# Reshaping an antibody Fv against a RelE/ParE family toxin

An aspartate sits on a helix right beside a phenylalanine and a turn away from leucines on either side, placing a negative charge at the edge of a hydrophobic patch. It marks the site studied here, on a type II toxin-antitoxin system RelE/ParE family toxin from Brevundimonas sp. All structures and binding effects below were predicted by a model, and none was measured in an experiment.

Target sequence: MLTLVVAPRARTQIDQLLRQSQTQFGEAAADRYRALLLDAFDQLLNDPVPVSARLAPVKRTAWMFHLRHVRARKAASERVASPRHFIVYRHDEVRLEIVQVLDDRMDLETRLS

Starting Fv: VH: QVQLQQSDAELVKPGASVKISCKASGYSFSDSIIHWVKQKPEQGLEWIGYILPALEMVKYNEKFKGKATLTADKSSSTAYMQLNSLTSEDSAVYFCKMESGGYWGQGTTLTVSS VL: DIVMTQSQKFMSTSLGNRVSVTCKASQNIGSNLAWFQQKPGQSPKTLIYSASNRQSGVPDRFTGSGSGTDFTLTINNVQSEDLAEYFCQQYYIPPYTFGGGTKLEIK

Predicted starting complex, target first:
Amino acid sequence: MLTLVVAPRARTQIDQLLRQSQTQFGEAAADRYRALLLDAFDQLLNDPVPVSARLAPVKRTAWMFHLRHVRARKAASERVASPRHFIVYRHDEVRLEIVQVLDDRMDLETRLS
Amino acid sequence: QVQLQQSDAELVKPGASVKISCKASGYSFSDSIIHWVKQKPEQGLEWIGYILPALEMVKYNEKFKGKATLTADKSSSTAYMQLNSLTSEDSAVYFCKMESGGYWGQGTTLTVSS
Amino acid sequence: DIVMTQSQKFMSTSLGNRVSVTCKASQNIGSNLAWFQQKPGQSPKTLIYSASNRQSGVPDRFTGSGSGTDFTLTINNVQSEDLAEYFCQQYYIPPYTFGGGTKLEIK
């Protein structure tokens, strides 16, 4: 099984995302986004190259997976209505590394360099 | 060599709380998801939830929300599960399991008796 | 919740035989299935992940097969140390449910 690694930059970005979600939309919304992220990590650990993933657009060997492609939870009250982030990650035969978590409106060239 | 060492068996009264520990050695604790599993005699296995220590994020089986609280201490490489408002239905063996490598703790027997 | 069914609660076999333990999911789980062995008085041991991948240190006489809803753990050349209970678990959608177990006896 692959080892999950969350890089320091990704940890900071996830913390900021969750704090903003809590501040703007309350604890329940932050909890749903937290669950969405964990579901994404589980999916990528099980299949590191899903059909919805793509190589990053710059001179990087990283992959990108948009959170909209996470399998929806059965109960609508547990879902994030409009996921707005990419997971930027790398993988090999032993590890899955979460490198960044970026808003889908950001300039990816600047953020991925 | 990876080892998951769990805390000793507990005998407690109904209504109490207990905190079971799972200490990892020989592996990077923050890099692995730690699952918790309940086994009652003759009833098989139930998944309780997991913790990702690097982010201190948890996922629960809905059945165990409010019953179980999962935490971790990265500095001591130890995961914890607290069980609240104990009843006889909570009497079981509880295992921690490291997702990476598939290693299991030795189990912690909890007996809830009046 | 996804129900995992192991229809055989008990199986009996002789040394050297081949035995197959089955597990059925109530919905398509792809290959998101693990098999565990639990010997009397011990904690479980992971045998198979991703339906067919042997965990490191597991003898090659254990093989996993299947995808979707129907899964099989095959034990070739059964040894005395294979006396155990065998469980499947799905990890496709939470809660990650286990099968009820199959106890293997060796005559």
């Amino acid at each position: 099984m692959l080892t999950l690694v969350v890089a320091p930059r990704a940890r900071t970005q996830i913390d900021q995302l969750l704090r903003q979600s809590q501040t703007q939309f309350g604890e329940a919304a932050a909890d749903r986004y937290r669950a969405l992220l964990l579901d994404a990590f589980d999916q990528l650990l099980n299949d590191p190259v899903p059909v919805s993933a793509r190589l990053a657009p710059v001179k990087r060997t990283a992959w990108m997976f948009h959170l909209r492609h996470v399998r929806a939870r059965k109960a609508a009250s547990e879902r994030v209505a409009s996921p707005r982030h990419f997971i930027v990650y790398r993988h090999d035969e032993v590890r899955l590394e979460i490198v960044q978590v970026l808003d889908d409106r950001m300039d990816l060239e600047t953020r991925l360099s | 060599q990876v080892q998951l060492q769990q805390s000793d068996a507990e005998l407690v009264k109904p209504g109490a709380s207990v905190k079971i520990s799972c200490k990892a050695s020989g592996y990077s604790f923050s890099d692995s998801i730690i699952h918790w599993v309940k086994q009652k005699p003759e009833q098989g296995l139930e998944w309780i939830g997991y913790i990702l220590p690097a982010l201190e994020m948890v996922k629960y089986n809905e059945k165990f929300k409010g019953k179980a609280t999962l935490t971790a201490d990265k500095s001591s490489s130890t995961a914890y599960m607290q069980l609240n408002s104990l009843t006889s239905e909570d009497s079981a063996v509880y295992f921690c399991k490291m997702e990476s490598g598939g290693y299991w703790g030795q189990g912690t027997t909890l007996t809830v008796s009046s | 919740d996804i129900v995992m069914t192991q229809s055989q609660k008990f199986m009996s076999t002789s040394l050297g035989n081949r035995v197959s333990v089955t597990c059925k999911a109530s919905q398509n789980i792809g290959s998101n299935l693990a098999w565990f062995q639990q010997k009397p008085g011990q904690s479980p041991k992971t045998l198979i992940y991703s339906a067919s991948n042997r965990q490191s240190g597991v003898p090659d006489r254990f093989t996993g097969s299947g995808s979707g809803t129907d899964f099989t753990l095959t034990i070739n050349n059964v040894q005395s140390e294979d006396l155990a209970e065998y469980f499947c678990q799905q990890y496709y959608i939470p809660p990650y449910t286990f099968g009820g177990g199959t106890k293997l006896e060796i005559k």

Numbering runs sequentially along each chain, without an antibody numbering scheme. Binder residues carry a VH or VL label, and all others belong to the toxin. Each round was compared with the parent, the best design up to that point.

In the starting model, CDR-H2 covered the hydrophobic patch, while VH Y50, VH K59 and VL Y96 converged on the aspartate, toxin D42. Other VL residues reached toxin M1, N46 and R71.

## Round 1: VH L52N and VL Y92L

With VH L52N and VL Y92L, predicted affinity fell sharply. No reliable pose emerged. In the parent, VH L52 had nestled against toxin L4 and F41, while VL Y92 lay against R71 and hydrogen-bonded to it through the backbone. A polar amide probably suited the hydrophobic patch poorly, though either swap could have been responsible.

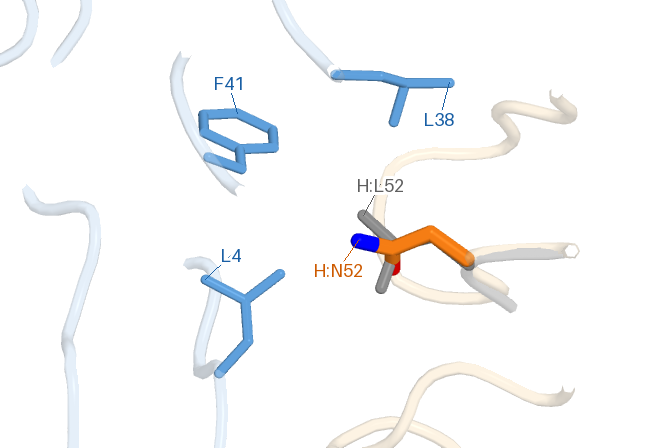
VH L52N overlaid on the parent's pose near toxin L4, L38 and F41, with the old side chain gray, the new one orange and toxin residues blue. Only one of the repeated predictions is pictured each time, with dashes for its possible hydrogen bonds; the text follows the consensus of the predictions, so the two can differ.

## Round 2: VH L52A/M57V

VH L52A/M57V was expected to reduce affinity greatly. The model could not place this variant with confidence. Both swaps shortened hydrophobic side chains, one that had touched toxin L4 and F41 and another that had touched R34 and L38. The smaller residues may have left gaps over the patch.

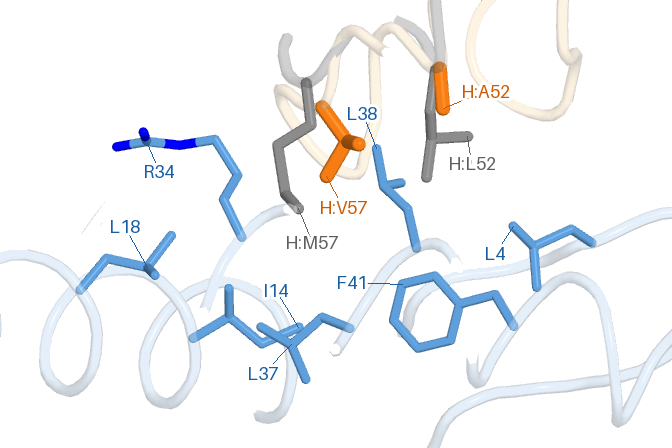
VH L52A/M57V overlaid on the parent's pose near toxin L4, R34, L38 and F41.

## Round 3: VL Y91H

VL Y91H lowered predicted affinity. The histidine kept the tyrosine's contact with toxin N46 and added a hydrogen bond to it. Some new contacts formed elsewhere, but VH L55 lost toxin V6 and F41, and VH S100 lost its hydrogen bond to T3. Those distant losses may have outweighed the local gain.

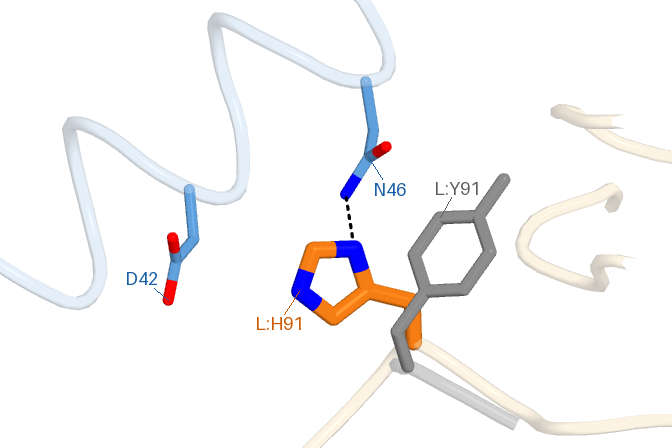
VL Y91H beside toxin D42 and N46.

## Round 4: VH D31W and VL Y92Q

Predicted affinity was far lower with VH D31W and VL Y92Q. The binding mode became uncertain. VH D31 had only grazed toxin T3 and L4, and tryptophan may have been too bulky beside that strand. The glutamine also removed the ring that had rested on toxin R71, so the cause remained open.

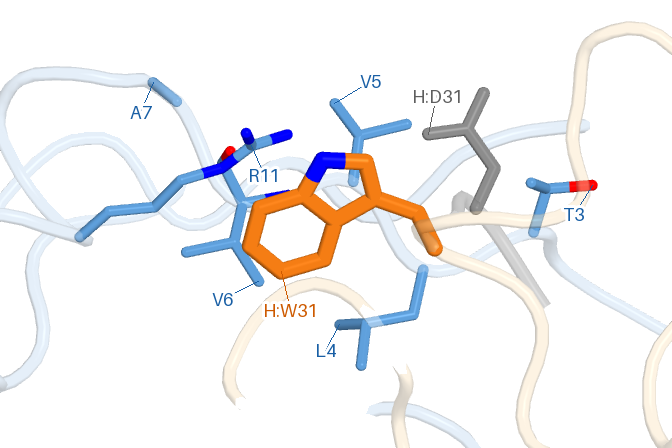
VH D31W overlaid on the parent's pose along toxin T3, L4, V5 and V6.

## Round 5: VH I33F/K59I

VH I33F/K59I brought a steep fall in predicted affinity. No dependable complex was obtained. VH K59 had lain against toxin L38 and formed salt bridges with D39 and D42, which isoleucine cannot do. VH I33 had brushed L4 and L45, where a phenylalanine might have been crowded.

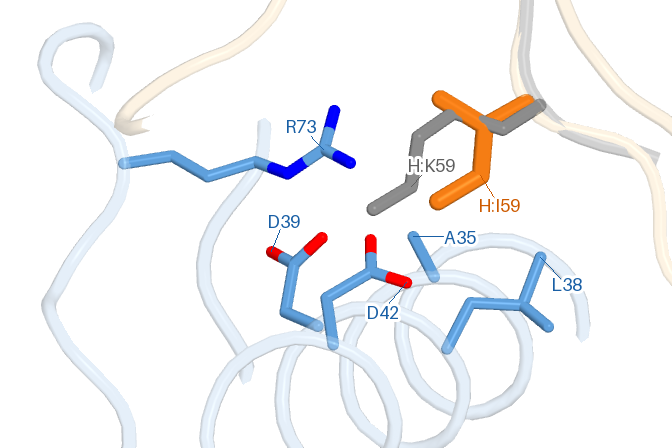
VH K59I overlaid on the parent's pose near toxin L38, D39, D42 and R73.

## Round 6: VH Y27V and VL Y49H

VH Y27V with VL Y49H left predicted affinity about the same. Neither residue at VH 27 touched the toxin consistently, and the histidine at VL 49 rested on toxin M1 as the tyrosine had. VL I93 picked up a contact with R71, but the starting design remained the parent.

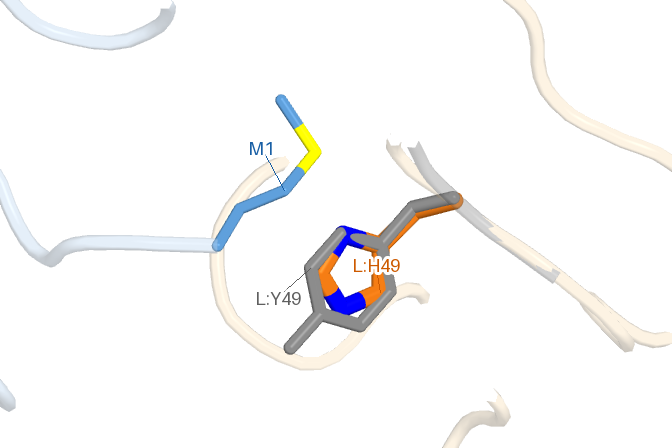
VL Y49H next to toxin M1.

## Round 7: VH I33F and VL Y92K

Combining VH I33F with VL Y92K sent predicted affinity far below the parent's. The pose was again unresolved. Lysine brought a positive charge to a position facing toxin R71, inviting repulsion. The phenylalanine had now appeared in two severe losses, which suggested limited room near toxin L4 and L45 without proving it.

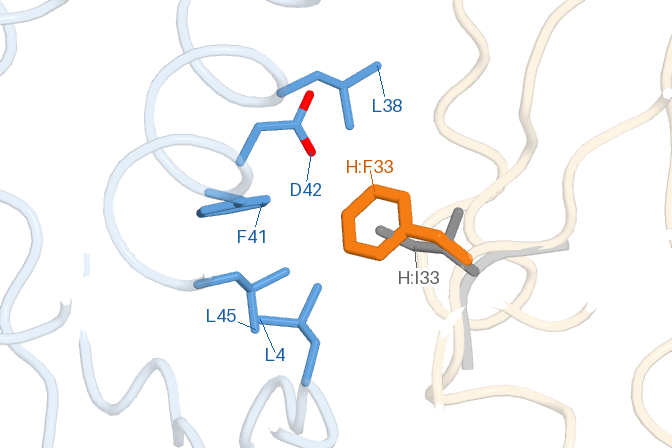
VH I33F overlaid on the parent's pose near toxin L4, F41, D42 and L45.

## Round 8: VL Y96R

Predicted affinity rose with VL Y96R. The tyrosine's hydrogen bond to toxin D42 became a salt bridge, and this charge pairing plausibly helped. The pose also shifted: VH Y50 moved its hydrogen bond from D42 to D39, VH I33 settled against L38 and D42, and VH L55 left I14 and F41. This variant became the parent.

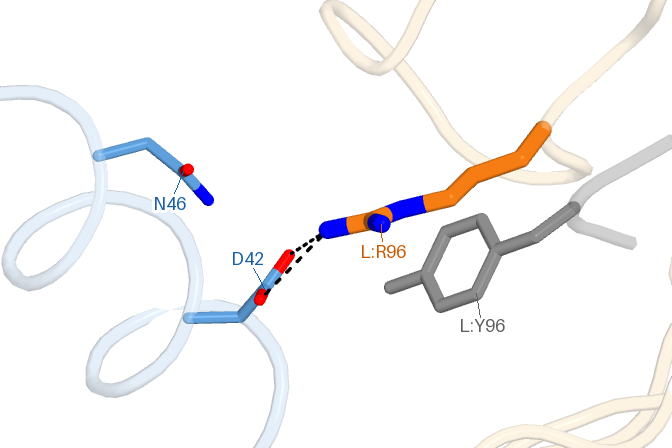
VL Y96R facing toxin D42 and N46.

## Round 9: VH S30I and VL R96N

VH S30I together with VL R96N was expected to enhance affinity. Where serine had made no lasting contact, isoleucine leaned on toxin R11, whose long aliphatic stem can accommodate a hydrophobic partner. The asparagine gave up the salt bridge to D42 and made no steady contact of its own.

The pose moved again, returning VH Y50's hydrogen bond to toxin D42 and VH L55 to I14, while VH I33 switched to L4. The salt bridge from VL 96 thus seemed dispensable in this setting, although neither swap could be credited alone. Both were carried forward.

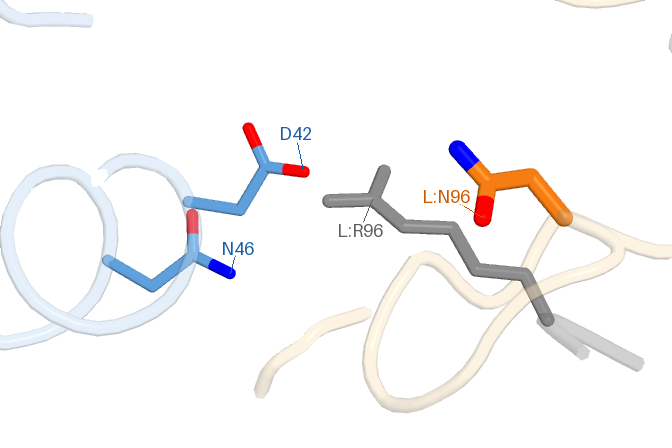
VL R96N near toxin D42 and N46.

## Round 10: VH I30A/A54S

With VH I30A/A54S, predicted affinity dropped a long way. Alanine at VH 30 no longer reached toxin R11. At VH 54, contact with V6 gave way to a backbone hydrogen bond with R11, and VL N32 also lost its contact with N46. The new bond apparently could not make up for the missing nonpolar packing.

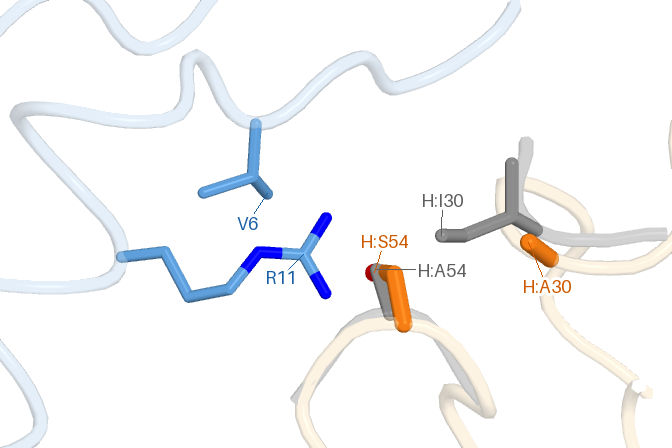
VH I30A/A54S beside toxin V6 and R11.

## Round 11: VH A54K and VL Y49W

Predicted affinity was essentially unchanged by VH A54K and VL Y49W. The lysine kept contact with toxin V6, perhaps through its methylene groups, and added a backbone hydrogen bond with R11. The tryptophan only skimmed M1. In a shifted pose, VH I30 left R11 and VH Y50 bonded to D39 in place of D42. Gains and losses seemed to cancel, and the parent was retained.

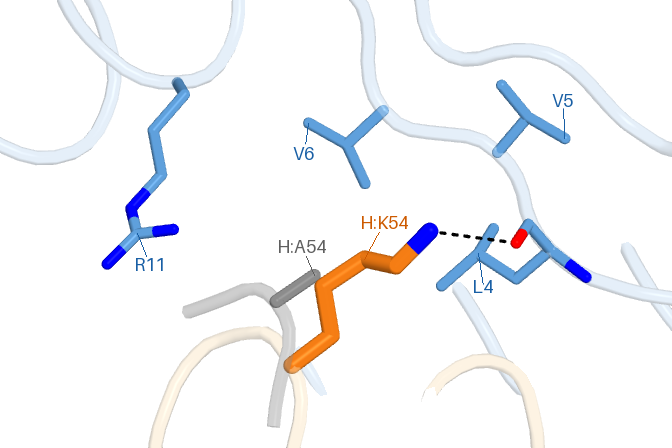
VH A54K near toxin L4, V5, V6 and R11.

## Round 12: VH Y50F/E99R

VH Y50F/E99R gave a lower predicted affinity. The arginine removed a negative charge near toxin D42, kept contact with M1, reached L45, and hydrogen-bonded to N46 and the backbone of L2 and L45. The phenylalanine still touched L38 but, lacking a hydroxyl, could not bond to D42. That loss, along with contacts lost by VH I30, I33 and K59, may have outweighed the arginine's new network.

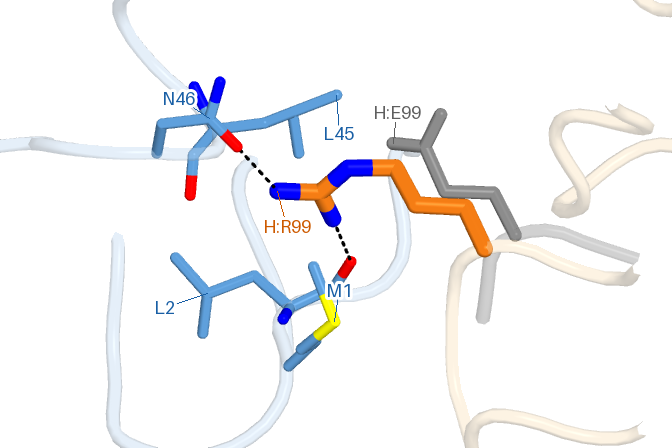
VH E99R among toxin M1, L2, L45 and N46.

## Round 13: VH Y27R and VL Y91H

VH Y27R plus VL Y91H made little difference to predicted affinity. In this parent VH Y27 hydrogen-bonded to toxin T3, which the arginine scarcely reached. The histidine stayed against M1 and formed side-chain and backbone hydrogen bonds with N46. A loss on one chain may have offset a gain on the other, and neither swap was kept.

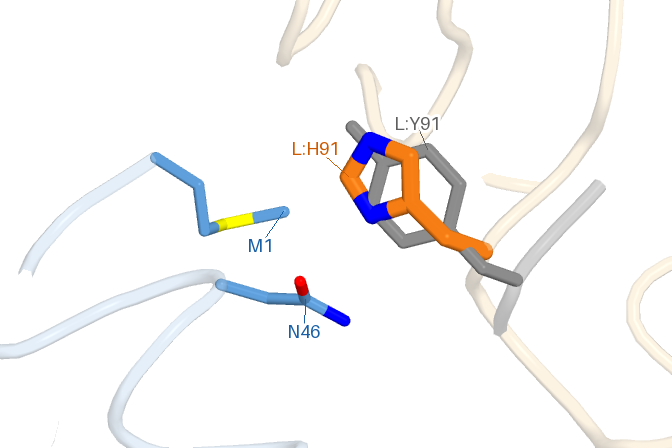
VL Y91H between toxin M1 and N46.

## Round 14: VH A54S/M57L

Predicted affinity fell substantially with VH A54S/M57L. Leucine touched toxin R34 and L38 just as methionine had, while serine only grazed V6 and R11. These modest changes did not explain so large a drop. Still, both variants carrying this serine had weakened the V6 contact and fared poorly, whereas the lysine variant had preserved it and held level.

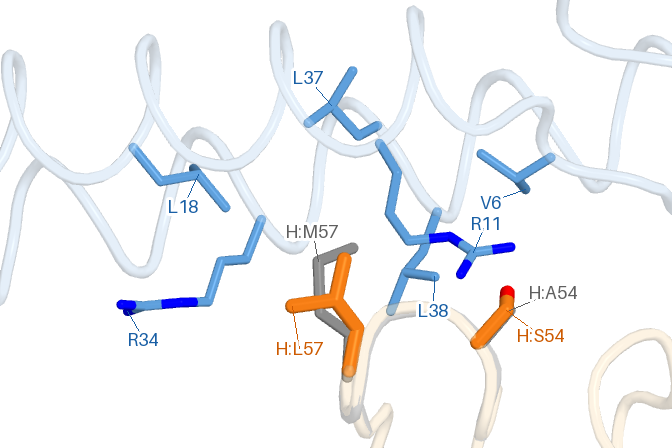
VH A54S/M57L near toxin V6, R11, R34 and L38.

## Round 15: VH L52F and VL Y91F

VH L52F and VL Y91F were expected to reduce affinity severely. The model found no convincing placement. VH L52 had fitted among toxin L4, L38 and F41, and VL Y91 against M1 and N46. Smaller, polar and larger replacements at VH 52 had all accompanied large losses, suggesting a close fit for leucine, although each came with a second swap.

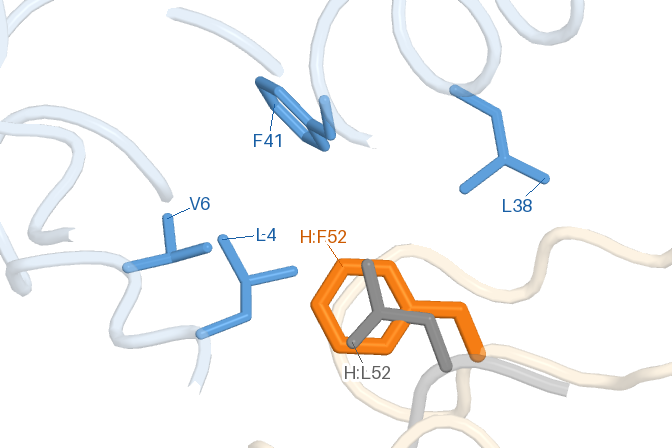
VH L52F overlaid on the parent's pose among toxin L4, V6, L38 and F41.

## Round 16: VH Y50W and VL Y49H

Predicted affinity was much lower for VH Y50W with VL Y49H. Tryptophan spread over toxin L38, D39 and D42 but lost the hydrogen bond to D42, and VH I30, I33 and K59 shed contacts as others formed. The histidine still rested on M1 and had been tolerated in round 6, which made the tryptophan the likelier cause.

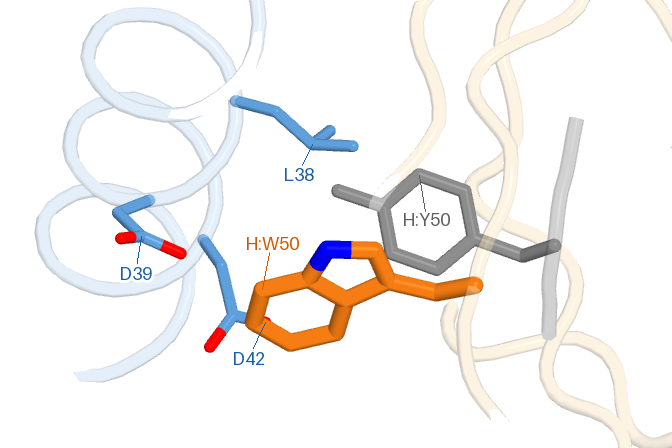
VH Y50W against toxin L38, D39 and D42.

## Round 17: VL Y91H/Y92D

VL Y91H/Y92D raised predicted affinity. The histidine kept contact with toxin M1 and hydrogen-bonded to N46 through side chain and backbone. The aspartate preserved the backbone hydrogen bond with R71 and replaced ring packing with a salt bridge, while VL I93 also came to rest on R71.

Because the histidine had brought no net gain in earlier variants, the new charge pair was a plausible contributor, though it was never tested alone. Both swaps entered the parent.

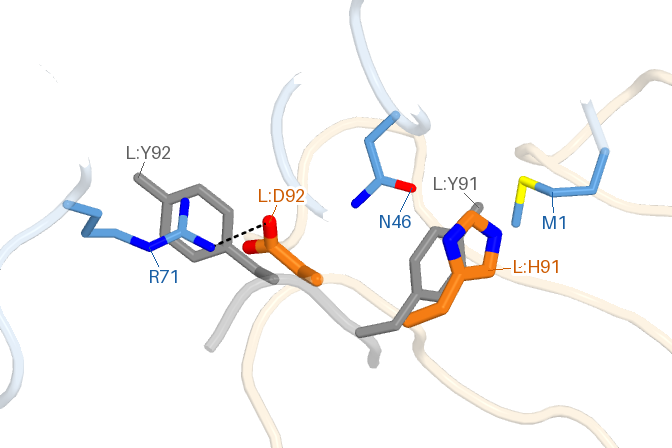
VL Y91H/Y92D with toxin M1, N46 and R71.

## Round 18: VH L55K

VH L55K caused a large fall in predicted affinity. No trustworthy pose remained. The leucine had been surrounded by toxin V6, R11, I14 and F41. Lysine would have put a positive charge into that largely hydrophobic pocket, close to an arginine, a likely reason for the effect of this single swap.

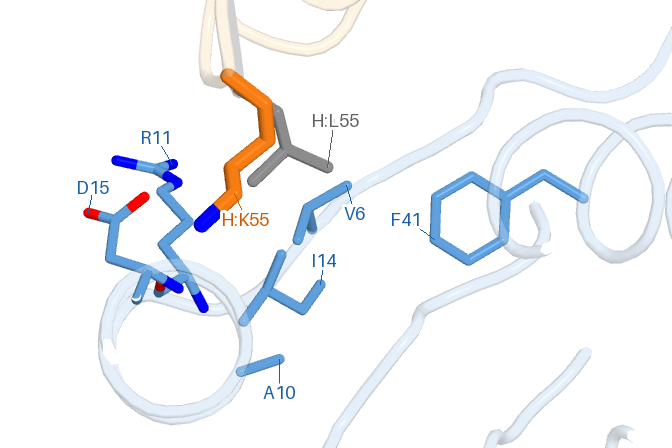
VH L55K overlaid on the parent's pose among toxin V6, R11, I14 and F41.

## The resulting design

The best design came from round 17 and carried VH S30I and VL Y91H/Y92D/Y96N. Its predicted affinity was far higher than that of the starting Fv, and its interface was modelled with confidence.

Final Fv: VH: QVQLQQSDAELVKPGASVKISCKASGYSFIDSIIHWVKQKPEQGLEWIGYILPALEMVKYNEKFKGKATLTADKSSSTAYMQLNSLTSEDSAVYFCKMESGGYWGQGTTLTVSS VL: DIVMTQSQKFMSTSLGNRVSVTCKASQNIGSNLAWFQQKPGQSPKTLIYSASNRQSGVPDRFTGSGSGTDFTLTINNVQSEDLAEYFCQQHDIPPNTFGGGTKLEIK

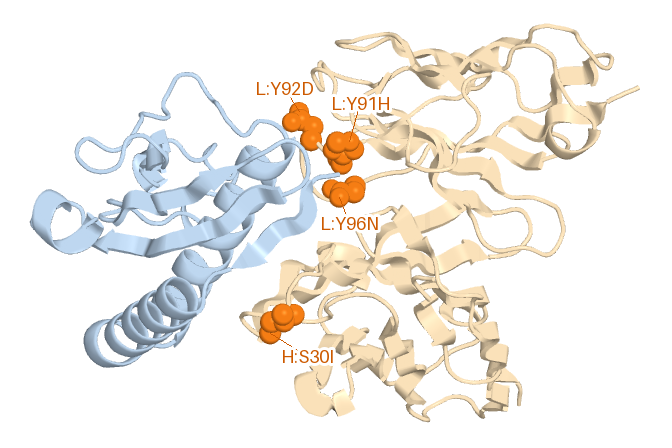
The whole final complex, with the toxin pale blue, the Fv pale orange and side chains that differ from the start as orange spheres.

## What this target wants from a binder

The predictions favored a closely fitted hydrophobic CDR-H2: VH L52 on toxin L4 and F41, VH L55 among V6, R11, I14 and F41, and VH M57 on R34 and L38. Beside these, they favored nonpolar contact with V6 from VH 54 and an isoleucine at VH 30 to reach R11.

Around toxin D42, they favored the hydroxyl of VH Y50 and the positive charge of VH K59, which also paired with D39. At VL 96, arginine improved on tyrosine, yet a noncontacting asparagine served in the best design. Toward toxin N46 and R71, the preferred combination was a hydrogen-bonding histidine at VL 91 with an aspartate at VL 92. VH 27 and VL 49 appeared more tolerant.

The clearest thing to avoid was lysine at VH 55. With less certainty, since the swaps came in pairs, the predictions also disfavored resizing VH 52 or making it polar, shortening or branching VH 57, serine at VH 54, bulky rings at VH 31 or 33, replacing VH Y50 or K59, and a positive charge facing toxin R71. Extra hydrogen bonds did not raise predicted affinity when they came at the cost of the existing hydrophobic fit.